# Mutational analysis of a minibinder against dTDP-4-dehydrorhamnose 3,5-epimerase

A site built largely of β-strands poses two chemical problems: its exposed backbone needs hydrogen-bond partners, and its nonpolar side chains must be covered without burying nearby charges. A 73-residue minibinder was varied against such a site on dTDP-4-dehydrorhamnose 3,5-epimerase from Actinomycetota. All structures and binding outcomes were computed, not measured.

Target sequence: MIEGVSVRELGSSLDAAGLSMGLWDGDGAPAGLSRASFRTTFPGVVEAWFDRERAIERITCLKGTIKLVLCDRREGSATHGEVVELFLGEYRFREVIVPPGVLRGWKAVGSRSATIFQALEGEESASLYYTRDEAGIPYDWEIVMQ

Starting binder: MSVRLHVRPDGAVEAEQDGFVVRVDPDANAEEVERDLRDPEPASVTATTDEPAIGVEARSPDGTIHPVPARRR

Here is the predicted structure of the unmutated complex.
């Protein structure tokens, strides 16, 4: 696992009103939340590569499934250059907490749209976006190349 | 801060923050985003806010993120 990345398993309950999950319970809440939003990613669409340069990004998938990919670009990290894949979705509810300097992308896998809850803790305005070509990450979203 | 996430029987998603609820129908958002992708104007819809709040975001095929203001209850 990339240094400083956290994965939290989320408990859930079901009743007549549907599914409910405790995401943040005071002590586990972000300290300086600047944004929280739901996002829809269509089947097969890739949303990569982002660096929340001055913020922690928290990612949860509520409906559908995403393949979340992280790349550690931090010069002083013990895991510098590591690439990690995680699957998030309705079969296993988890929150992934991504520190500044770790690039992330995700792809909606399967035939259904993915619904993601995303939150930023810190300065939202410092986000950087890299195209697949600009990122220089040896990761193929569609085809594995030798 | 306390936040709970909900998936309702009709398919809507909700974030509940300290008694306030933001409700989003991702199926309607998916249909709206798909329509925008086939129609070059307007583009995909995404949301951010100037304060701690819950919103909706969508992505265009070119990777552009477009915020949409959160609905309030």
């Amino acid at each position: 696992m990339i240094e400083g990345v956290s994965v939290r398993e989320l408990g859930s309950s079901l009743d007549a009103a549907g599914l409910s999950m405790g995401l943040w319970d005071g002590d586990g809440a972000p300290a300086g939340l600047s944004r929280a939003s739901f996002r829809t990613t269509f089947p097969g669409v890739v949303e990569a590569w982002f660096d929340r340069e001055r913020a922690i990004e928290r990612i949860t998938c509520l409906k559908g499934t995403i393949k979340l990919v992280l790349c550690d670009r931090r010069e002083g990290s013990a895991t510098h250059g590591e690439v990690v894949e995680l699957f998030l979705g309705e079969y296993r509810f988890r929150e992934v907490i991504v520190p500044p300097g770790v690039l992330r992308g995700w792809k909606a896998v399967g035939s259904r749209s993915a619904t993601i809850f995303q939150a930023l803790e810190g300065e939202e305005s410092a986000s950087l976006y890299y195209t697949r070509d600009e990122a220089g990450i040896p990761y193929d979203w569609e085809i594995v190349m030798q | 801060m306390s936040v709970r996430l909900h998936v309702r029987p009709d398919g809507a998603v909700e974030a509940e923050q300290d008694g306030f609820v933001v409700r989003v129908d991702p199926d309607a958002n998916a249909e709206e985003v798909e329509r925008d992708l086939r129609d070059p104007e307007p583009a995909s819809v995404t949301a951010t806010t100037d304060e701690p709040a819950i919103g909706v975001e969508a992505r265009s095929p070119d990777g552009t993120i477009h915020p949409v203001p959160a609905r309030r209850r």

Initially, the binder's first strand paired with the target's backbone between Leu19 and Trp24, while other segments reached target Ala36, Phe38 and Phe42. Each variant was compared with the parent sequence, meaning the best binder up to that point. Mutations always refer to the binder.

## 1. R8V and A58H

R8V with A58H sharply reduced predicted binding. Binder Arg8 had hydrogen-bonded to the backbone of target Ala17, which a valine side chain cannot do, whereas binder Ala58 had no stable contact. The variant could not be placed reliably on the target, leaving the cause unresolved.

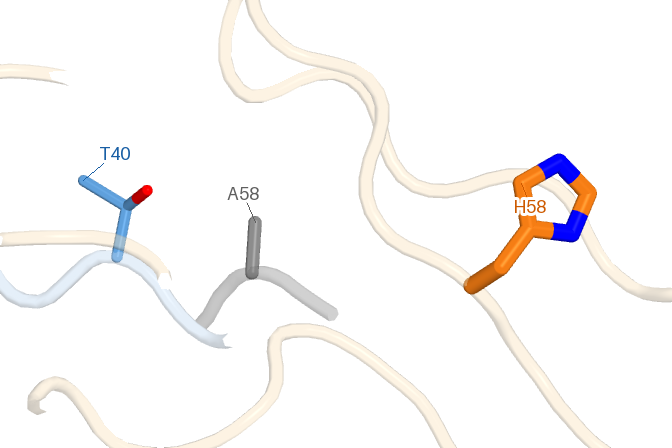
A58H near target Thr40, with the variant overlaid on the parent pose (old side chain gray, new orange, target residues blue). Each close-up shows one of several predicted models, with close polar atoms joined by dashes; the discussion ignores those that don't recur across predictions.

## 2. P9H and E34R

With P9H and E34R, predicted affinity increased. Binder Pro9 had rested against target Ala17 and Gly18. Histidine kept that packing and added hydrogen bonds to the backbone of target Asp15, Ala16 and Gly18. Its own backbone also bonded to target Ala17, plausibly using the amide hydrogen that proline lacks. Binder Arg34 lay against target Phe42, which glutamate had only grazed. Either mutation could have contributed, and both were carried into the new parent sequence.

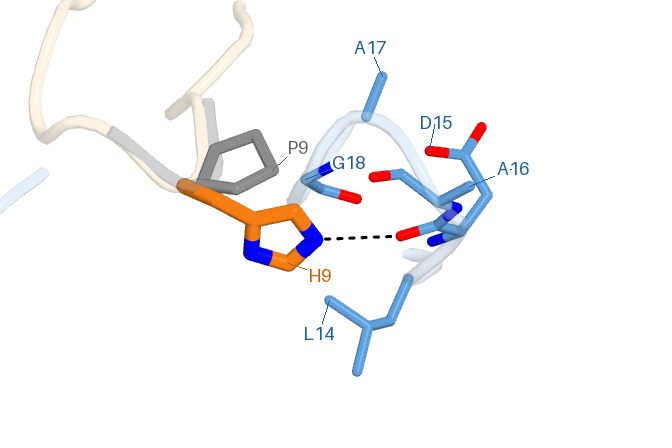
P9H beside target Asp15, Ala16, Ala17 and Gly18.

## 3. A15E and A30E

The pair A15E and A30E was computed to be strongly unfavorable. Binder Ala15 and Ala30 had contacted target Phe38 and Phe42, respectively. No dependable pose emerged, perhaps because carboxylates were poorly suited to these nonpolar rings.

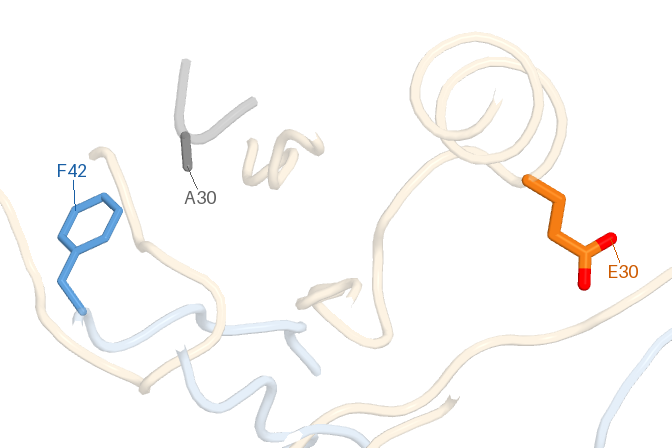
A30E near target Phe42, overlaid on the parent pose.

## 4. M1W and V13L

Predicted affinity decreased with M1W and V13L. Binder Met1 had contacted target Trp24 and Leu33; tryptophan kept the former but traded the latter for target Ala29 and Pro30. Binder Leu13 retained valine's partners, target Phe38, Leu62, Lys63 and Thr115. The pose shifted and contacts with target Ser37 and Phe42 disappeared, suggesting that the added bulk displaced the binder.

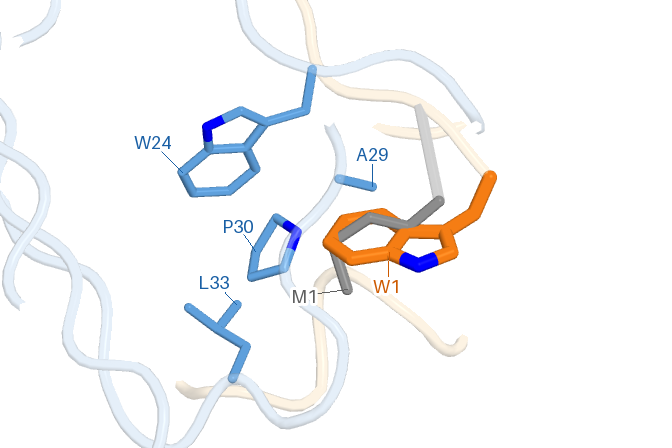
M1W among target Trp24, Ala29, Pro30 and Leu33.

## 5. L5Y and A30R

Combining L5Y with A30R greatly reduced predicted binding. Binder Leu5 had nestled among target Met21, Leu23, Thr60, Leu62 and Phe117, a mostly nonpolar patch that may not accommodate tyrosine's size and hydroxyl. Position 30 again placed a charge beside target Phe42. Without a trustworthy pose, these explanations could not be separated.

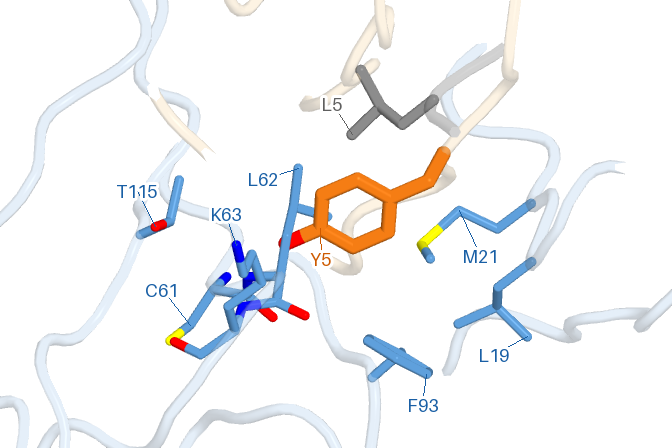
L5Y near target Met21, Leu62 and Lys63, overlaid on the parent pose.

## 6. V45N and A47G

V45N and A47G left predicted binding essentially unchanged. Binder Val45 had paired with the backbone of target Thr40 and touched Phe42, while binder Ala47 had paired with target Phe38. The pose shifted and neither replacement held a stable contact, so this segment seemed to contribute little. The parent sequence was retained.

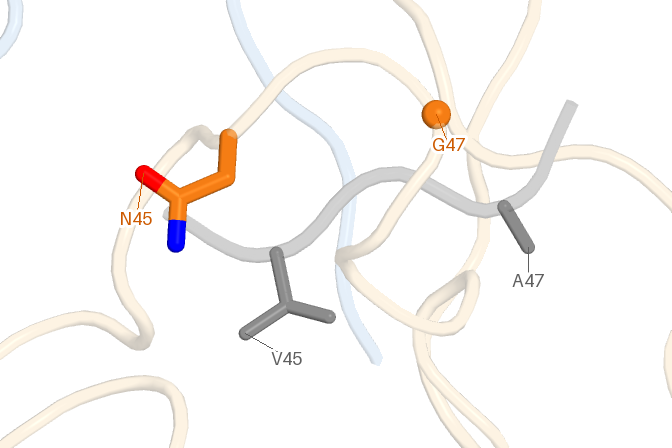
V45N and A47G, with the old binder overlaid on the new pose and no target residue close enough to be drawn.

## 7. L5F and A43L

The variant carrying L5F and A43L was computed to be unfavorable. Binder Phe5 kept all of leucine's contacts and also reached target Phe38. Binder Leu43, however, lost alanine's backbone hydrogen bond to target Phe42, and binder Val45 no longer packed against that ring. Crowding at position 5 or loosening of this loop could have outweighed the added contact.

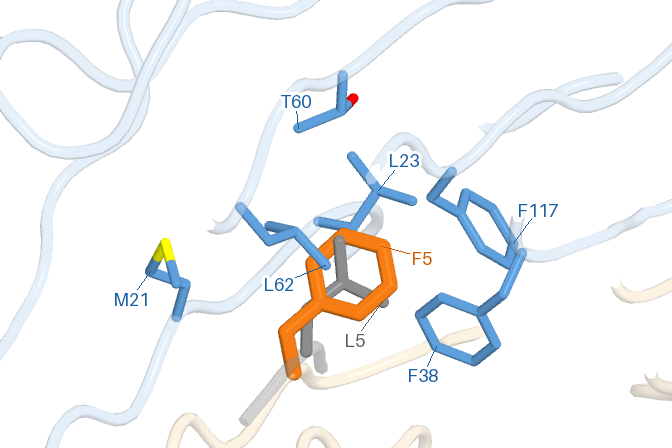
L5F among target Met21, Leu23, Phe38, Thr60, Leu62 and Phe117.

## 8. H9A and A47I

After H9A and A47I, predicted binding was about the same. Binder Ala9 lost histidine's side-chain hydrogen bonds and packing but kept the backbone bond to target Ala17. Binder Ile47 still paired with target Phe38. The imidazole therefore appeared dispensable, and any benefit from replacing proline may have come from the backbone.

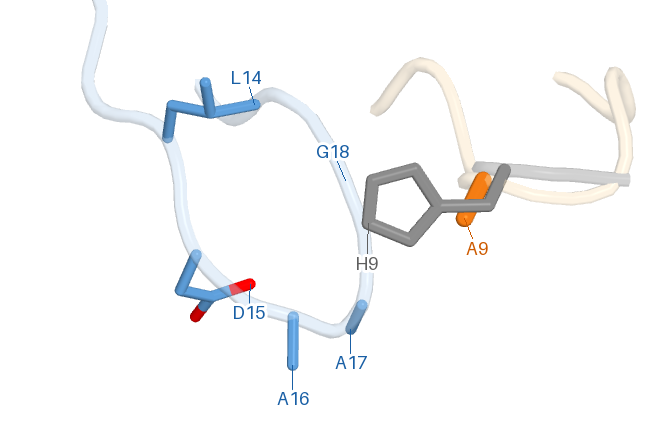
H9A beside target Asp15, Ala16, Ala17 and Gly18.

## 9. V7T and A47G

V7T together with A47G caused a large decrease in predicted affinity, and no credible pose was obtained. Binder Val7 had paired with target Leu19 and packed against Lys63, while binder Ala47 had paired with target Phe38. Because A47G was tolerated in variant 6, suspicion fell on V7T, which put a hydroxyl in place of a methyl group at a packing position.

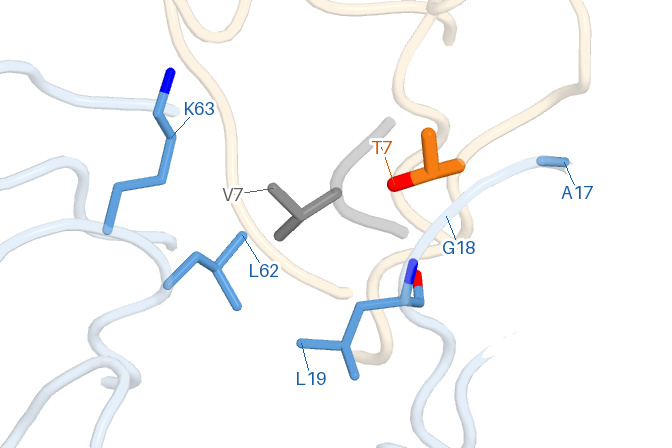
V7T near target Leu19, Leu62 and Lys63, overlaid on the parent pose.

## 10. R4G and V45E

Predicted binding was severely reduced by R4G and V45E. Binder Arg4 had hydrogen-bonded to target Ser20 and lain along Met21 and Gly22; binder Val45 had touched target Phe42. The complex could not be modelled with confidence. Glycine may have made the pairing strand too flexible, or glutamate may have been unwelcome beside the aromatic ring.

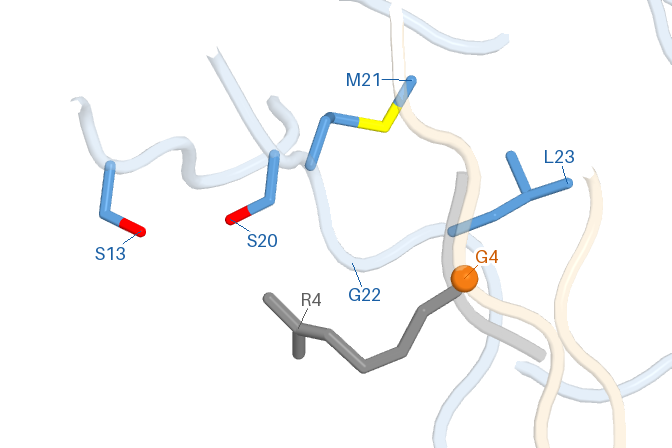
R4G opposite target Ser20, Met21 and Gly22.

## 11. S2I and E14Q

S2I and E14Q were jointly computed to be highly unfavorable, with no reliable pose. Binder Ser2 had only brushed target Trp24 and Asp25, and binder Glu14 had scarcely reached target Phe38. These marginal contacts did not explain the result.

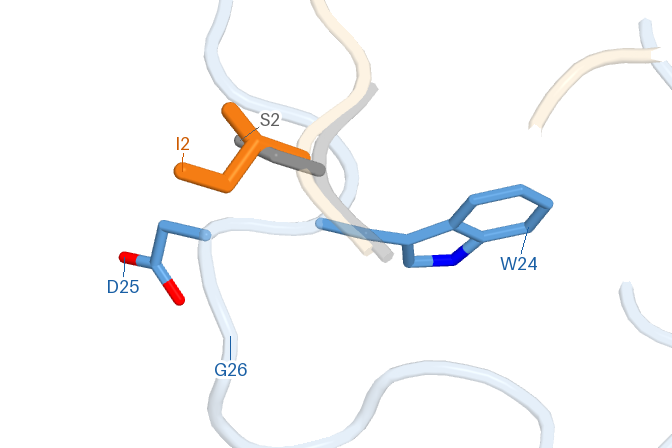
S2I near target Trp24, Asp25 and Gly26.

## 12. D39N and T46V

With D39N and T46V, predicted affinity was effectively unchanged. Binder position 39 had no lasting target contact in either form. Binder Val46 packed against target Arg39 as threonine had, but without the hydrogen bond, which was perhaps worth little in competition with water.

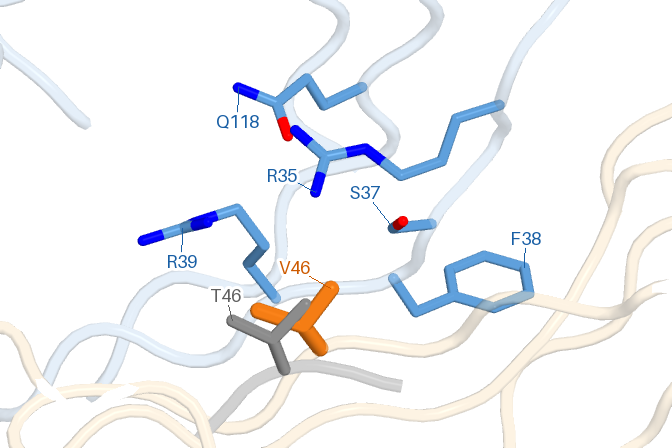
T46V near target Ser37, Phe38 and Arg39.

## 13. M1R and H9D

M1R combined with H9D decreased predicted affinity. Binder Arg1 gave up methionine's packing on target Trp24 and Leu33, only skimming Trp24 and Ala29. Binder Asp9 kept the backbone bond to target Ala17 but lost histidine's other hydrogen bonds. Since alanine had tolerated that loss, the likelier causes were poorer packing at position 1 or a carboxylate near the target loop's carbonyls.

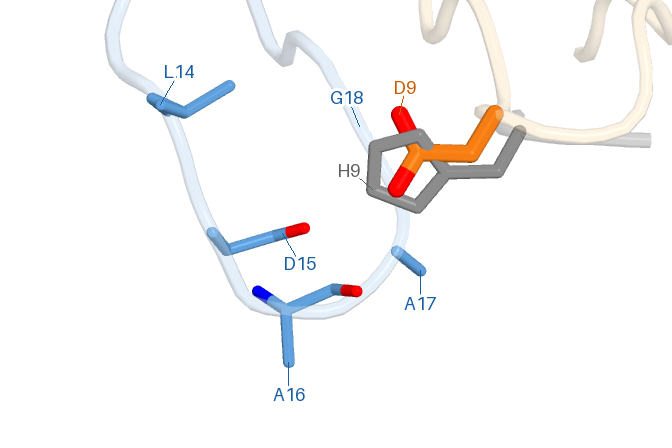
H9D beside target Asp15, Ala16, Ala17 and Gly18.

## 14. S2G and R35W

S2G with R35W greatly improved predicted binding. Binder Arg35 had made no persistent contact, whereas tryptophan packed against target Ala36, Ser37, Phe38 and Phe117 and formed a backbone hydrogen bond with Ala36. The pose shifted, pairing the binder's fourth strand with the target as far as Thr40 and bringing binder Val22 against target Phe38. Binder Gly2, like serine, remained peripheral.

A large indole covering this aromatic patch was the most plausible source of the gain, although R35W was never tested alone. Both mutations entered the new parent sequence.

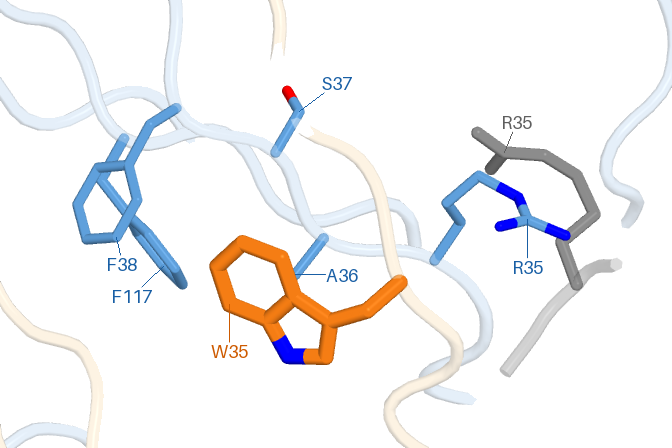
R35W against target Ala36, Ser37, Phe38 and Phe117, with the old binder overlaid on the new pose.

## 15. R4H and L5A

R4H and L5A produced no appreciable change in predicted binding. Binder His4 lost arginine's hydrogen bond to target Ser20 and its salt bridge with Asp25. Binder Ala5 lost contact with target Thr60 and Phe117 but still touched Leu23 and Leu62. Its backbone bond to target Met21 persisted, and binder Val3 regained one to target Trp24, suggesting that strand pairing mattered more than these side chains.

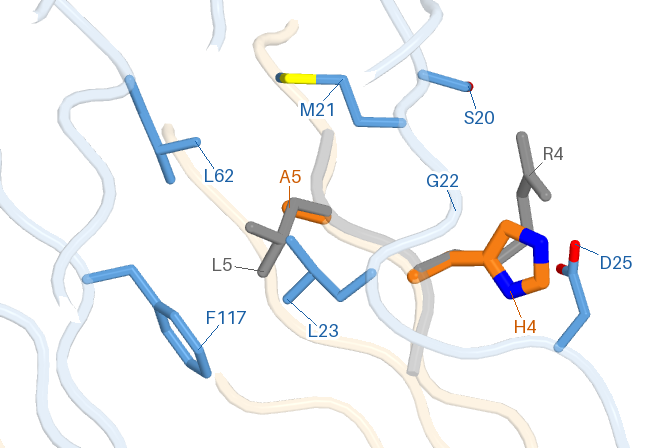
L5A and R4H near target Ser20, Met21, Leu23, Asp25, Leu62 and Phe117.

## 16. R4L and R38M

The combination of R4L and R38M was computed to be about neutral. Binder Leu4 made only glancing contact with target Met21 and Gly22, again indicating that arginine's polar interactions were optional. Binder Met38 kept arginine's contact with target Leu33 but not Ser34.

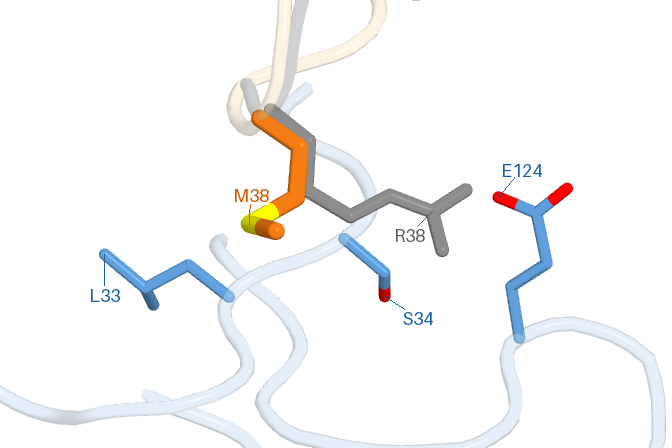
R38M beside target Leu33 and Ser34.

## 17. M1P and V7L

For M1P and V7L, predicted affinity stayed roughly level. Binder Pro1 lost methionine's packing on target Ala29 and Leu33, apparently at little cost in this pose. Binder Leu7 kept its backbone bond to target Leu19 and its contact with Lys63, while exchanging Leu62 for Leu19 as a packing partner. This was consistent with a preference for nonpolar side chains at position 7.

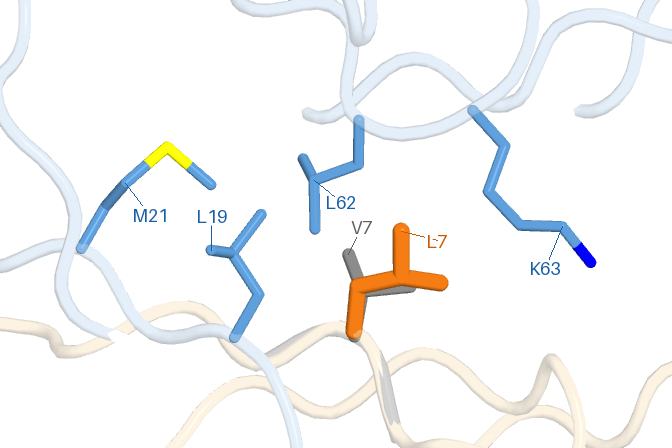
V7L among target Leu19, Met21, Leu62 and Lys63.

## 18. H9L and V13L

H9L and V13L left predicted binding much as it was. Binder Leu9 lacked histidine's side-chain hydrogen bonds but preserved the backbone bond to target Ala17 and the packing on Ala17 and Gly18. Binder Leu13 again kept valine's partners. Its tolerance here pointed toward M1W as the liability in variant 4, though the parent sequences differed.

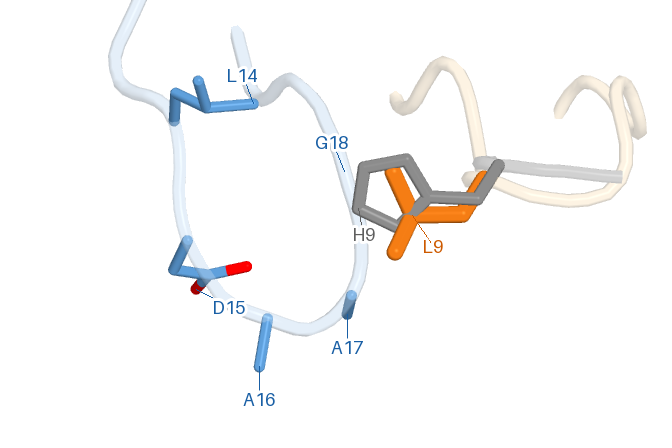
H9L beside target Asp15, Ala16, Ala17 and Gly18.

## Final design and interface preferences

The best design was variant 14, carrying S2G, P9H, E34R and R35W. Its predicted binding was greatly improved over the starting binder, and its interface was modelled with confidence.

Final binder: MGVRLHVRHDGAVEAEQDGFVVRVDPDANAEEVRWDLRDPEPASVTATTDEPAIGVEARSPDGTIHPVPARRR

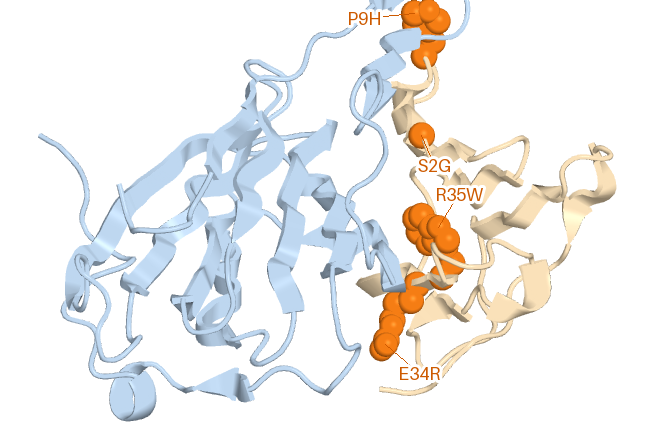
The final complex, with the target pale blue, the binder pale orange and side chains that differ from the start shown as orange spheres.

The predictions favored backbone pairing along two target strands: binder residues 3, 5 and 7 with target Leu23, Met21 and Leu19, and binder residues 31, 33 and 35 with target Thr40, Phe38 and Ala36. They also favored nonpolar cover for the surface around target Phe38, Leu62 and Phe117. This came from tryptophan at binder position 35, leucine or alanine at 5, valine or leucine at 7 and 13, and small nonpolar residues at 15, 22 and 24. Binder position 9 accepted histidine, alanine or leucine, all able to make the backbone bond to target Ala17, and position 4 did not require a charge.

The predictions argued against aromatic residues at binder position 5, threonine at 7, glycine at 4, aspartate at 9, tryptophan or arginine at 1, and charges at 15 or 30. These cautions remained tentative, since each came from a double mutant evaluated before the pose shifted in variant 14.